# Mutating a minibinder against ribonuclease P protein component 1

The target is ribonuclease P protein component 1 from Sulfolobaceae.

Target sequence: MRKNNFSFYDLIGGHLKIIAYSDHSLVGREGTIIYESERTIVIKDKRTFFTIIKANGIYEIDFKGQHITISGEALGGKPVKRLR

Starting binder: QKINFSSIEAREELRKIRDSLRKKLIDYRSGKSPKLSFEEFRKRIKEFGEYMRKLSGTEFIFGFSSDDEDSIVRVYSLILSYVERIVS

All structures and binding effects here are computed rather than measured, so they may be mistaken.

## 1. E59M/L78E

E59M/L78E gives a large predicted loss, and the mutant cannot be placed reliably on the target. In the parent sequence, binder loop residue Glu59 touches target Ile68, while Leu78 in helix 3 nestles among target Ala20, Tyr21, Asn56, Gly57 and Ile58. Burying a charge in that largely nonpolar patch is probably costly, though Met59 may contribute.

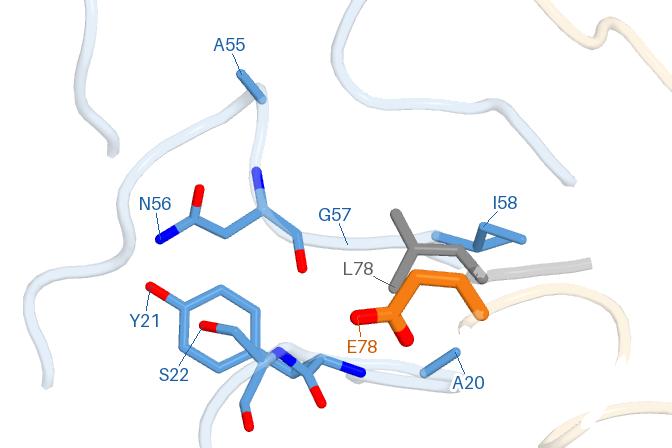
L78E beside target Ala20, Tyr21, Ser22 and Ala55 to Ile58, with the old side chain gray, the new one orange and target residues blue. In every panel, a dashed line is a polar contact in that particular model; the text follows the consensus of the predictions, so the two can differ.

## 2. T58N/F62Y/Y82I

With T58N/F62Y/Y82I, the modelled interface deteriorates sharply, leaving no dependable arrangement. Binder Thr58 originally meets target His67, Phe62 lies against target Ile58, Thr69 and Ser71, and Tyr82 covers target Ile19. A hydroxyl added at 62 or a ring removed at 82 could each disturb this packing.

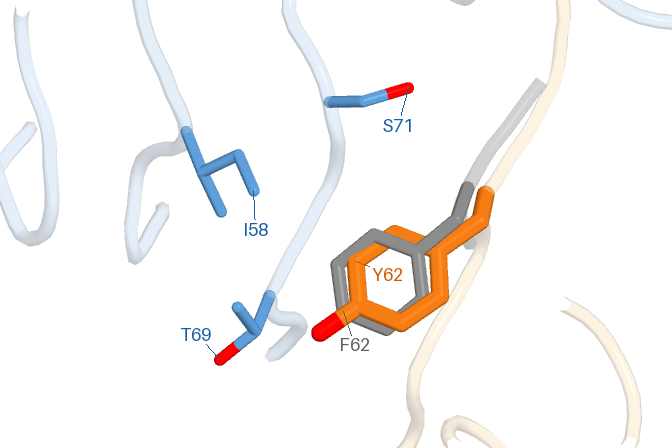
F62Y with target Ile58, Thr69 and Ser71.

## 3. F62N/R85L

The predicted effect of F62N/R85L is strongly negative, and the binder's position becomes uncertain. A small polar asparagine seems a poor substitute for the Phe62 ring over target Ile58. Arg85, which rests against target Val27 from helix 3, changes too, so the causes cannot be separated.

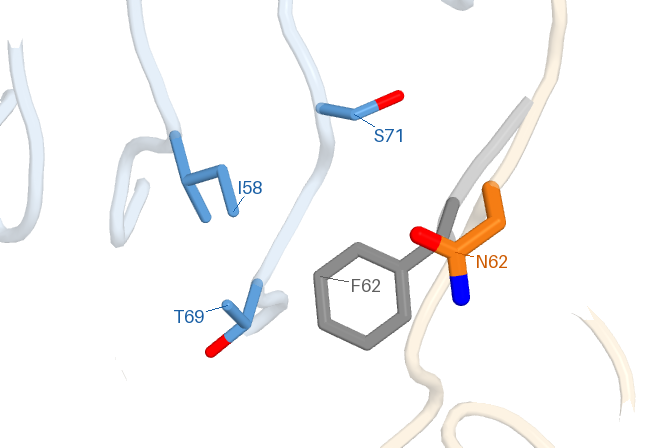
F62N with target Ile58, Thr69 and Ser71.

## 4. K23E/F60I

The K23E/F60I mutant is much less likely to bind, by the model, which finds no convincing complex. Binder Phe60 normally leans on target Thr69, whereas Lys23 in helix 1 has no lasting contact. Losing the ring may matter, but the charge reversal could also affect the binder's fold.

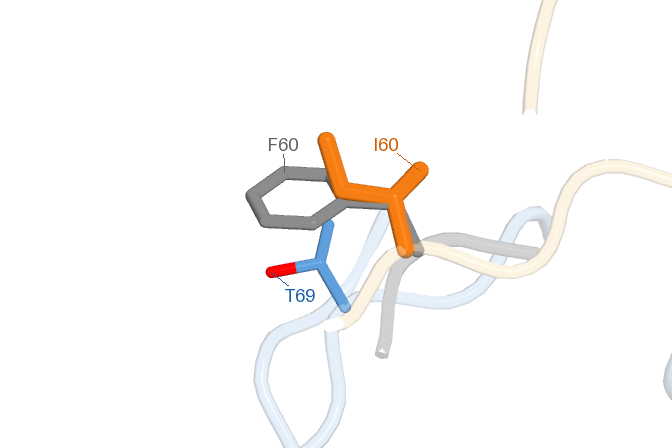
F60I with target Thr69.

## 5. Q1N/S65Y

Q1N/S65Y leaves predicted binding essentially unchanged and is not kept. Binder Ser65 hydrogen-bonds to target Glu73. Tyr65 keeps backbone bonding there, adds a hydrogen bond to target Glu38 and lies against Glu73 and Gly76. Asn1 gives up a faint touch on target Glu60 and His67. Extra contacts need not bring a gain.

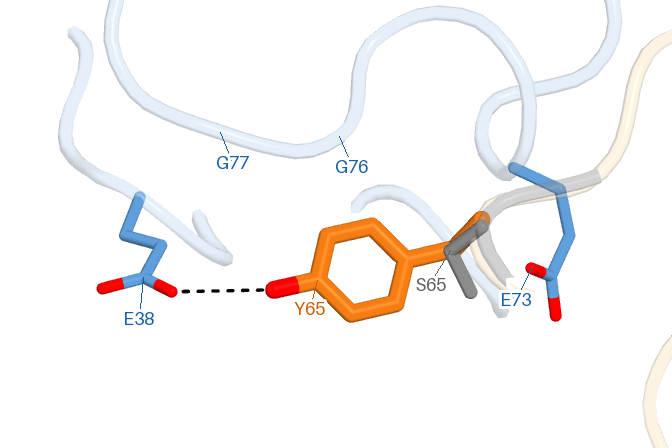
S65Y with target Glu38, Glu73, Gly76 and Gly77.

## 6. Q1N/E59P/F64V

With Q1N/E59P/F64V, the modelled interface improves, and this mutant becomes the parent sequence. Like the glutamate, binder Pro59 touches target Ile68 and forms a backbone hydrogen bond with Thr69. Val64 only grazes target Glu73, as Phe64 did, Asn1 stays clear, and Phe62 loses its packing against target Ser71. Contacts do not explain the gain; proline may stiffen the loop in a useful shape.

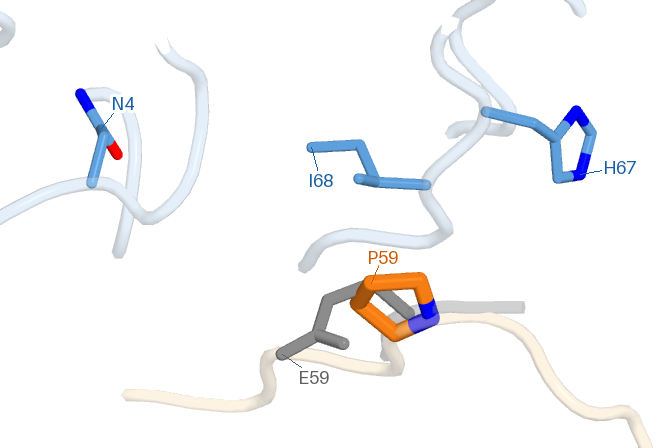
E59P with target Asn4, His67 and Ile68.

## 7. T58L/G63V/S65K

T58L/G63V/S65K brings a large predicted loss. Binder Leu58 scarcely reaches target His67. Val63 keeps the backbone bond to target Ser71 and adds contact with Ala74, while Lys65 trades a hydrogen bond to Glu73 for packing. In helix 3, Val75 loses target Glu73 and Arg85 loses a bond to the target Ile19 backbone. Bulkier loop residues may displace the helix.

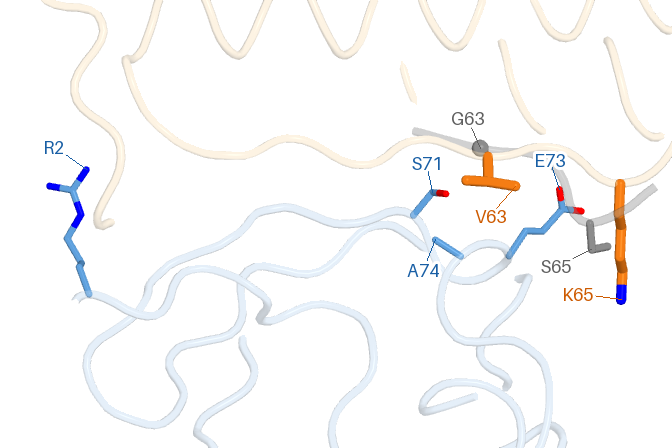
G63V and S65K with target Arg2, Ser71, Glu73 and Ala74.

## 8. V64P/S71A

For V64P/S71A, the predicted effect is positive, and both mutations are carried forward. Binder Pro64 has no lasting target contact, and Ala71 in helix 3 only brushes target Glu73, like the serine before it. The backbone bond to target Ser71 passes from Gly63 to Phe62, and Ser65 loses its bonds to Glu73. The benefit may be conformational, since proline restricts loops and alanine favors helices.

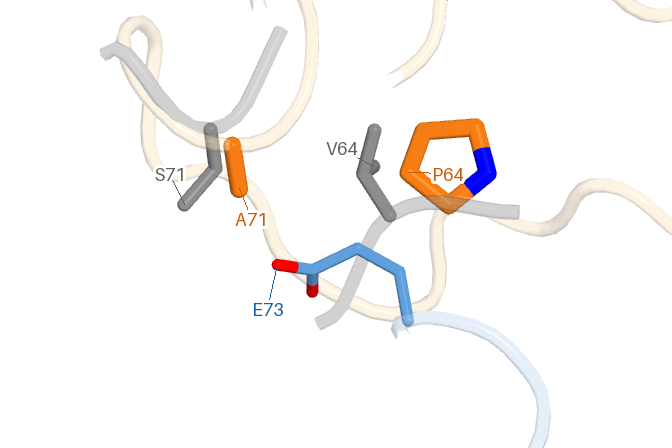
S71A and V64P with target Glu73.

## 9. N1Y/I61M/L78I

N1Y/I61M/L78I makes binding far less likely, by the model, with no trustworthy placement. Binder Asn1 is peripheral, but Ile61 pairs its backbone with target Thr69 and Ser71 and rests its side chain on Ile70. The mutations at 61 and 78 both preserve hydrophobicity, so shape may matter at one or both sites.

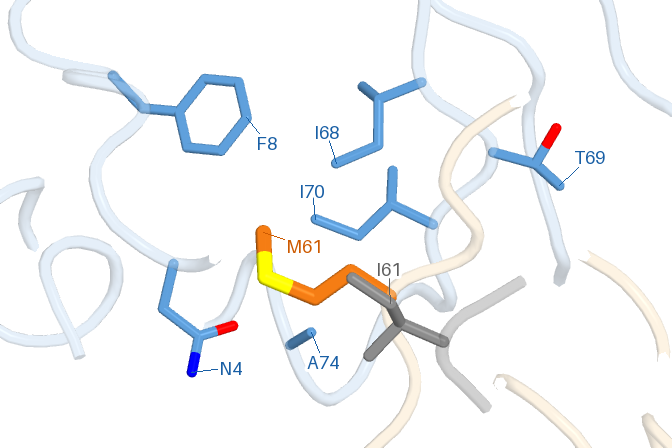
I61M with target Asn4, Phe8, Ile68, Thr69, Ile70 and Ala74.

## 10. F41Q/T58S/L78P

Under F41Q/T58S/L78P, the modelled interface deteriorates severely and no reliable complex emerges. Proline probably distorts helix 3 just where Leu78 meets the target patch around Tyr21. Binder Phe41 in helix 2 has no regular target contact but may support the fold, and Ser58 removes a methyl group near target His67.

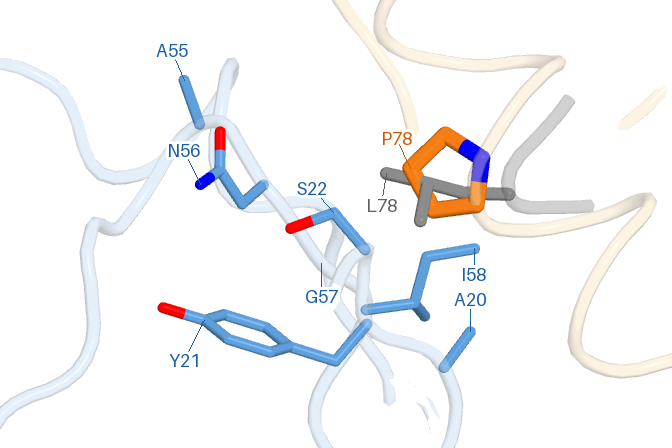
L78P with target Ala20, Tyr21, Ser22 and Ala55 to Ile58.

## 11. N1Q/T58S/Y82W

N1Q/T58S/Y82W produces a predicted loss. Binder Gln1 skims target His67, and Ser58 retains the threonine's contact with it. Trp82 still covers target Ile19 and now reaches Thr69. The contacts offer no clear explanation, although the larger ring may fit less comfortably.

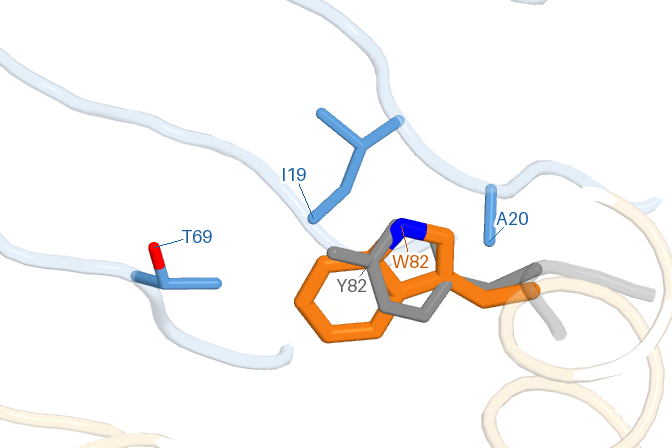
Y82W with target Ile19, Ala20 and Thr69.

## 12. F62V/R74H

The F62V/R74H pair has a strongly negative predicted effect. Binder Val62 keeps the contact with target Ile58 and the backbone bond to Ser71, but offers less surface than phenylalanine. In helix 3, Arg74 forms a salt bridge with target Glu73. His74 loses it, instead bonding to the target Ala55 backbone and touching Asn56. Either the missing charge pair or the smaller residue at 62 could be responsible.

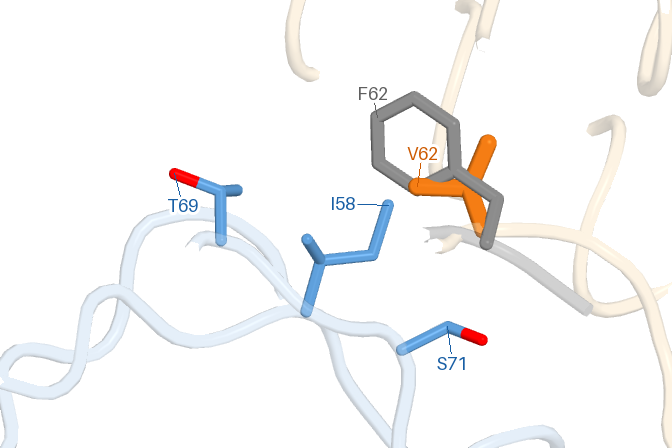
F62V with target Ile58, Thr69 and Ser71.

## 13. I3L/Y82E

I3L/Y82E results in a large predicted loss, with the binder's placement unresolved. Binder Ile3 has no persistent target contact, making Glu82 the likelier cause: it puts a charge where an aromatic ring covered nonpolar target Ile19.

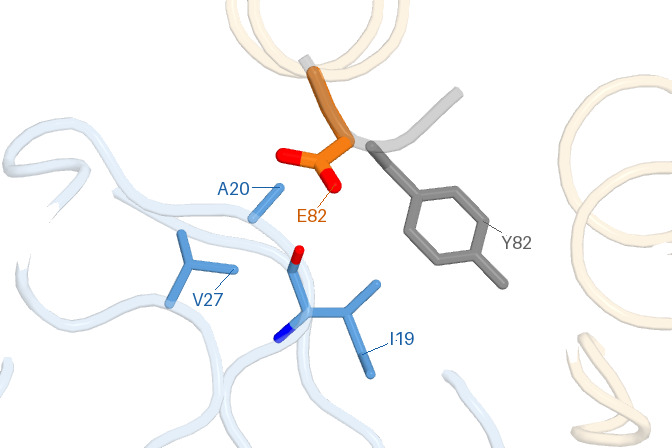
Y82E with target Ile19, Ala20 and Val27.

## 14. F60N/I61V/Y82F

With F60N/I61V/Y82F, the model finds binding much less likely and settles on no credible arrangement. The binder loses a ring beside target Thr69, shortens the side chain on target Ile70 and drops a hydroxyl near target Ile19. These effects may add up, and their shares are unknown.

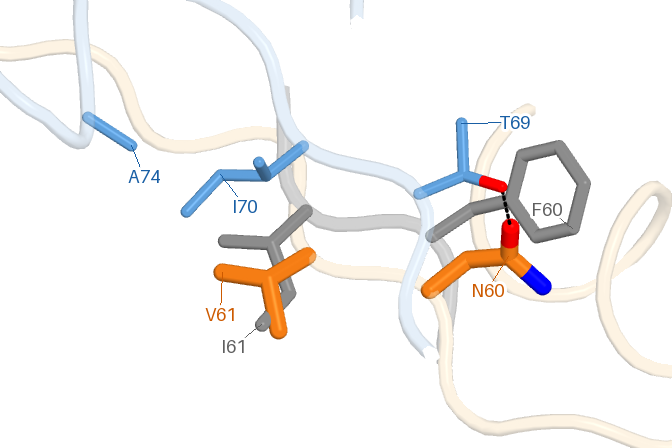
I61V and F60N with target Thr69, Ile70 and Ala74.

## 15. K46D/D67P

K46D/D67P yields a predicted gain and becomes the parent sequence. Neither binder position, 46 in helix 2 or 67 in the loop, holds a target contact before or after. The backbone bond to target Ser71 returns from Phe62 to Gly63, and Val75 now touches that serine. The effect is presumably indirect, through loop shape or overall charge distribution.

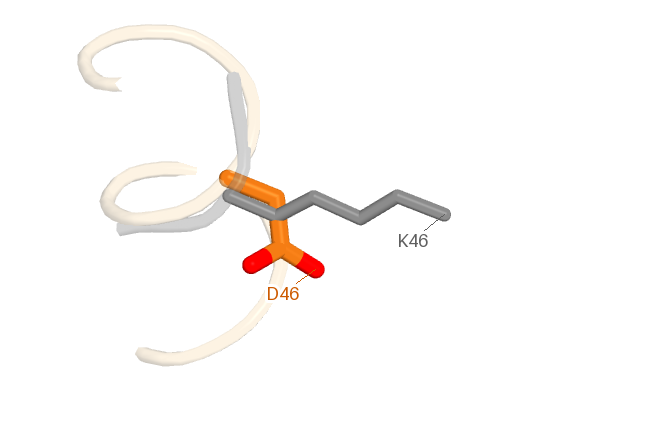
K46D, with no target residue near enough to be drawn.

## 16. T58S/S65A/Y82W

For T58S/S65A/Y82W, the modelled interface deteriorates. Binder Ser58 now makes only glancing contact with target His67, and position 65 lacks a lasting contact as either serine or alanine. Trp82 again spans target Ile19 and Thr69. The result echoes mutant 11, but both carry T58S and Y82W, so neither mutation is isolated.

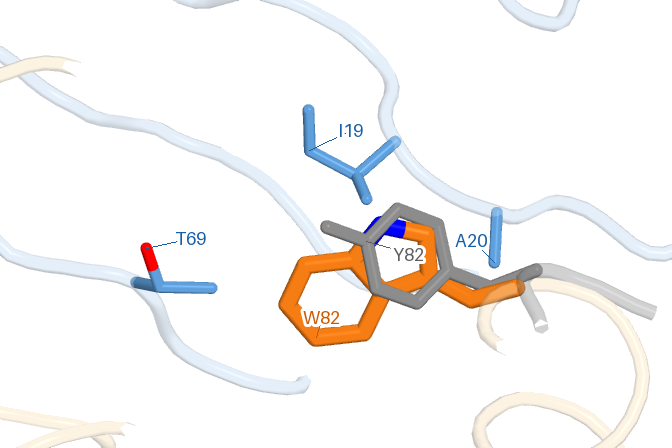
Y82W with target Ile19, Ala20 and Thr69.

## 17. L55I/F60V/Y82W

The predicted effect of L55I/F60V/Y82W is negative. Binder position 55 in helix 2 stays off the target, and Val60 preserves the contact with target Thr69. Trp82 spreads across target Ile19, Ile58 and Thr69, while Val75 loses target Ser71. Tryptophan recurs in a loss without T58S, suggesting that its bulk is unhelpful, though it is never tested alone.

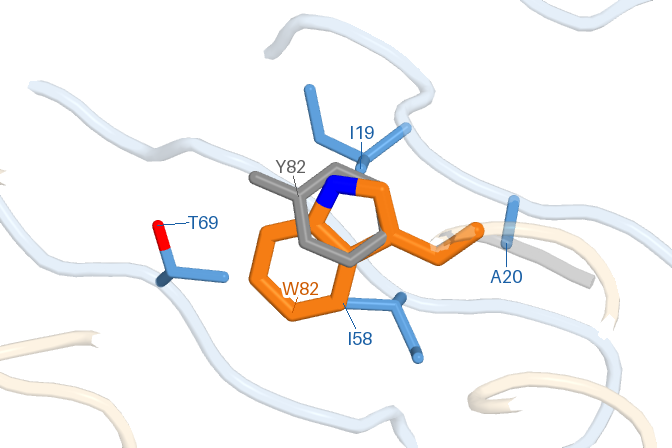
Y82W with target Ile19, Ala20, Ile58 and Thr69.

## What the predictions favor

The best design is mutant 15, which carries Q1N/K46D/E59P/F64P/D67P/S71A relative to the start. Its interface is modelled with confidence, and its predicted gain over the starting binder is large.

Final binder: NKINFSSIEAREELRKIRDSLRKKLIDYRSGKSPKLSFEEFRKRIDEFGEYMRKLSGTPFIFGPSSPDEDAIVRVYSLILSYVERIVS

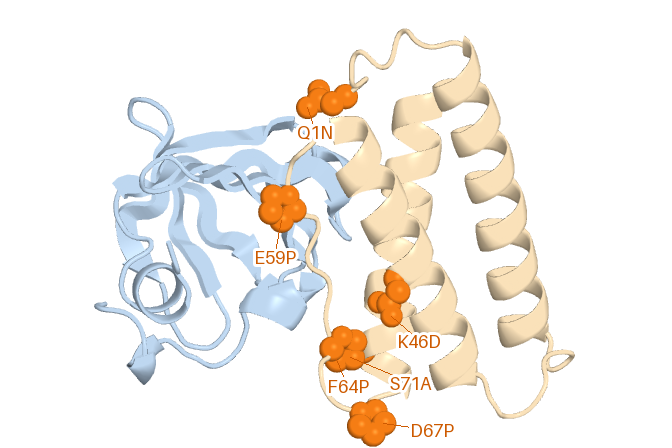
The final complex, with the target pale blue, the binder pale orange and side chains that differ from the start as orange spheres.

The predictions favor a binder loop running along the target strand from His67 to Ser71, held by backbone hydrogen bonds from positions 59, 61 and 63. Its preferred residues are Thr58 beside target His67, aromatic Phe60 and Phe62 over target Thr69 and Ile58, branched Ile61 on target Ile70, and small Gly63. Prolines at 59, 64 and 67 accompany the gains, perhaps by presetting the loop's shape.

Helix 3 supplies the other half. The model favors positively charged Arg74 for target Glu73, with small nonpolar Ala71 and Val75 nearby. It also favors Leu78 in the patch around target Tyr21, Tyr82 over target Ile19 and the long Arg85 side chain against target Val27.

Because mutations are always combined, individual preferences remain inferences. The predictions argue against charges at 78 or 82, proline at 78, tryptophan at 82, and even conservative replacements of the central hydrophobic residues. They reward keeping those anchors and adjusting the residues around them more than adding contacts.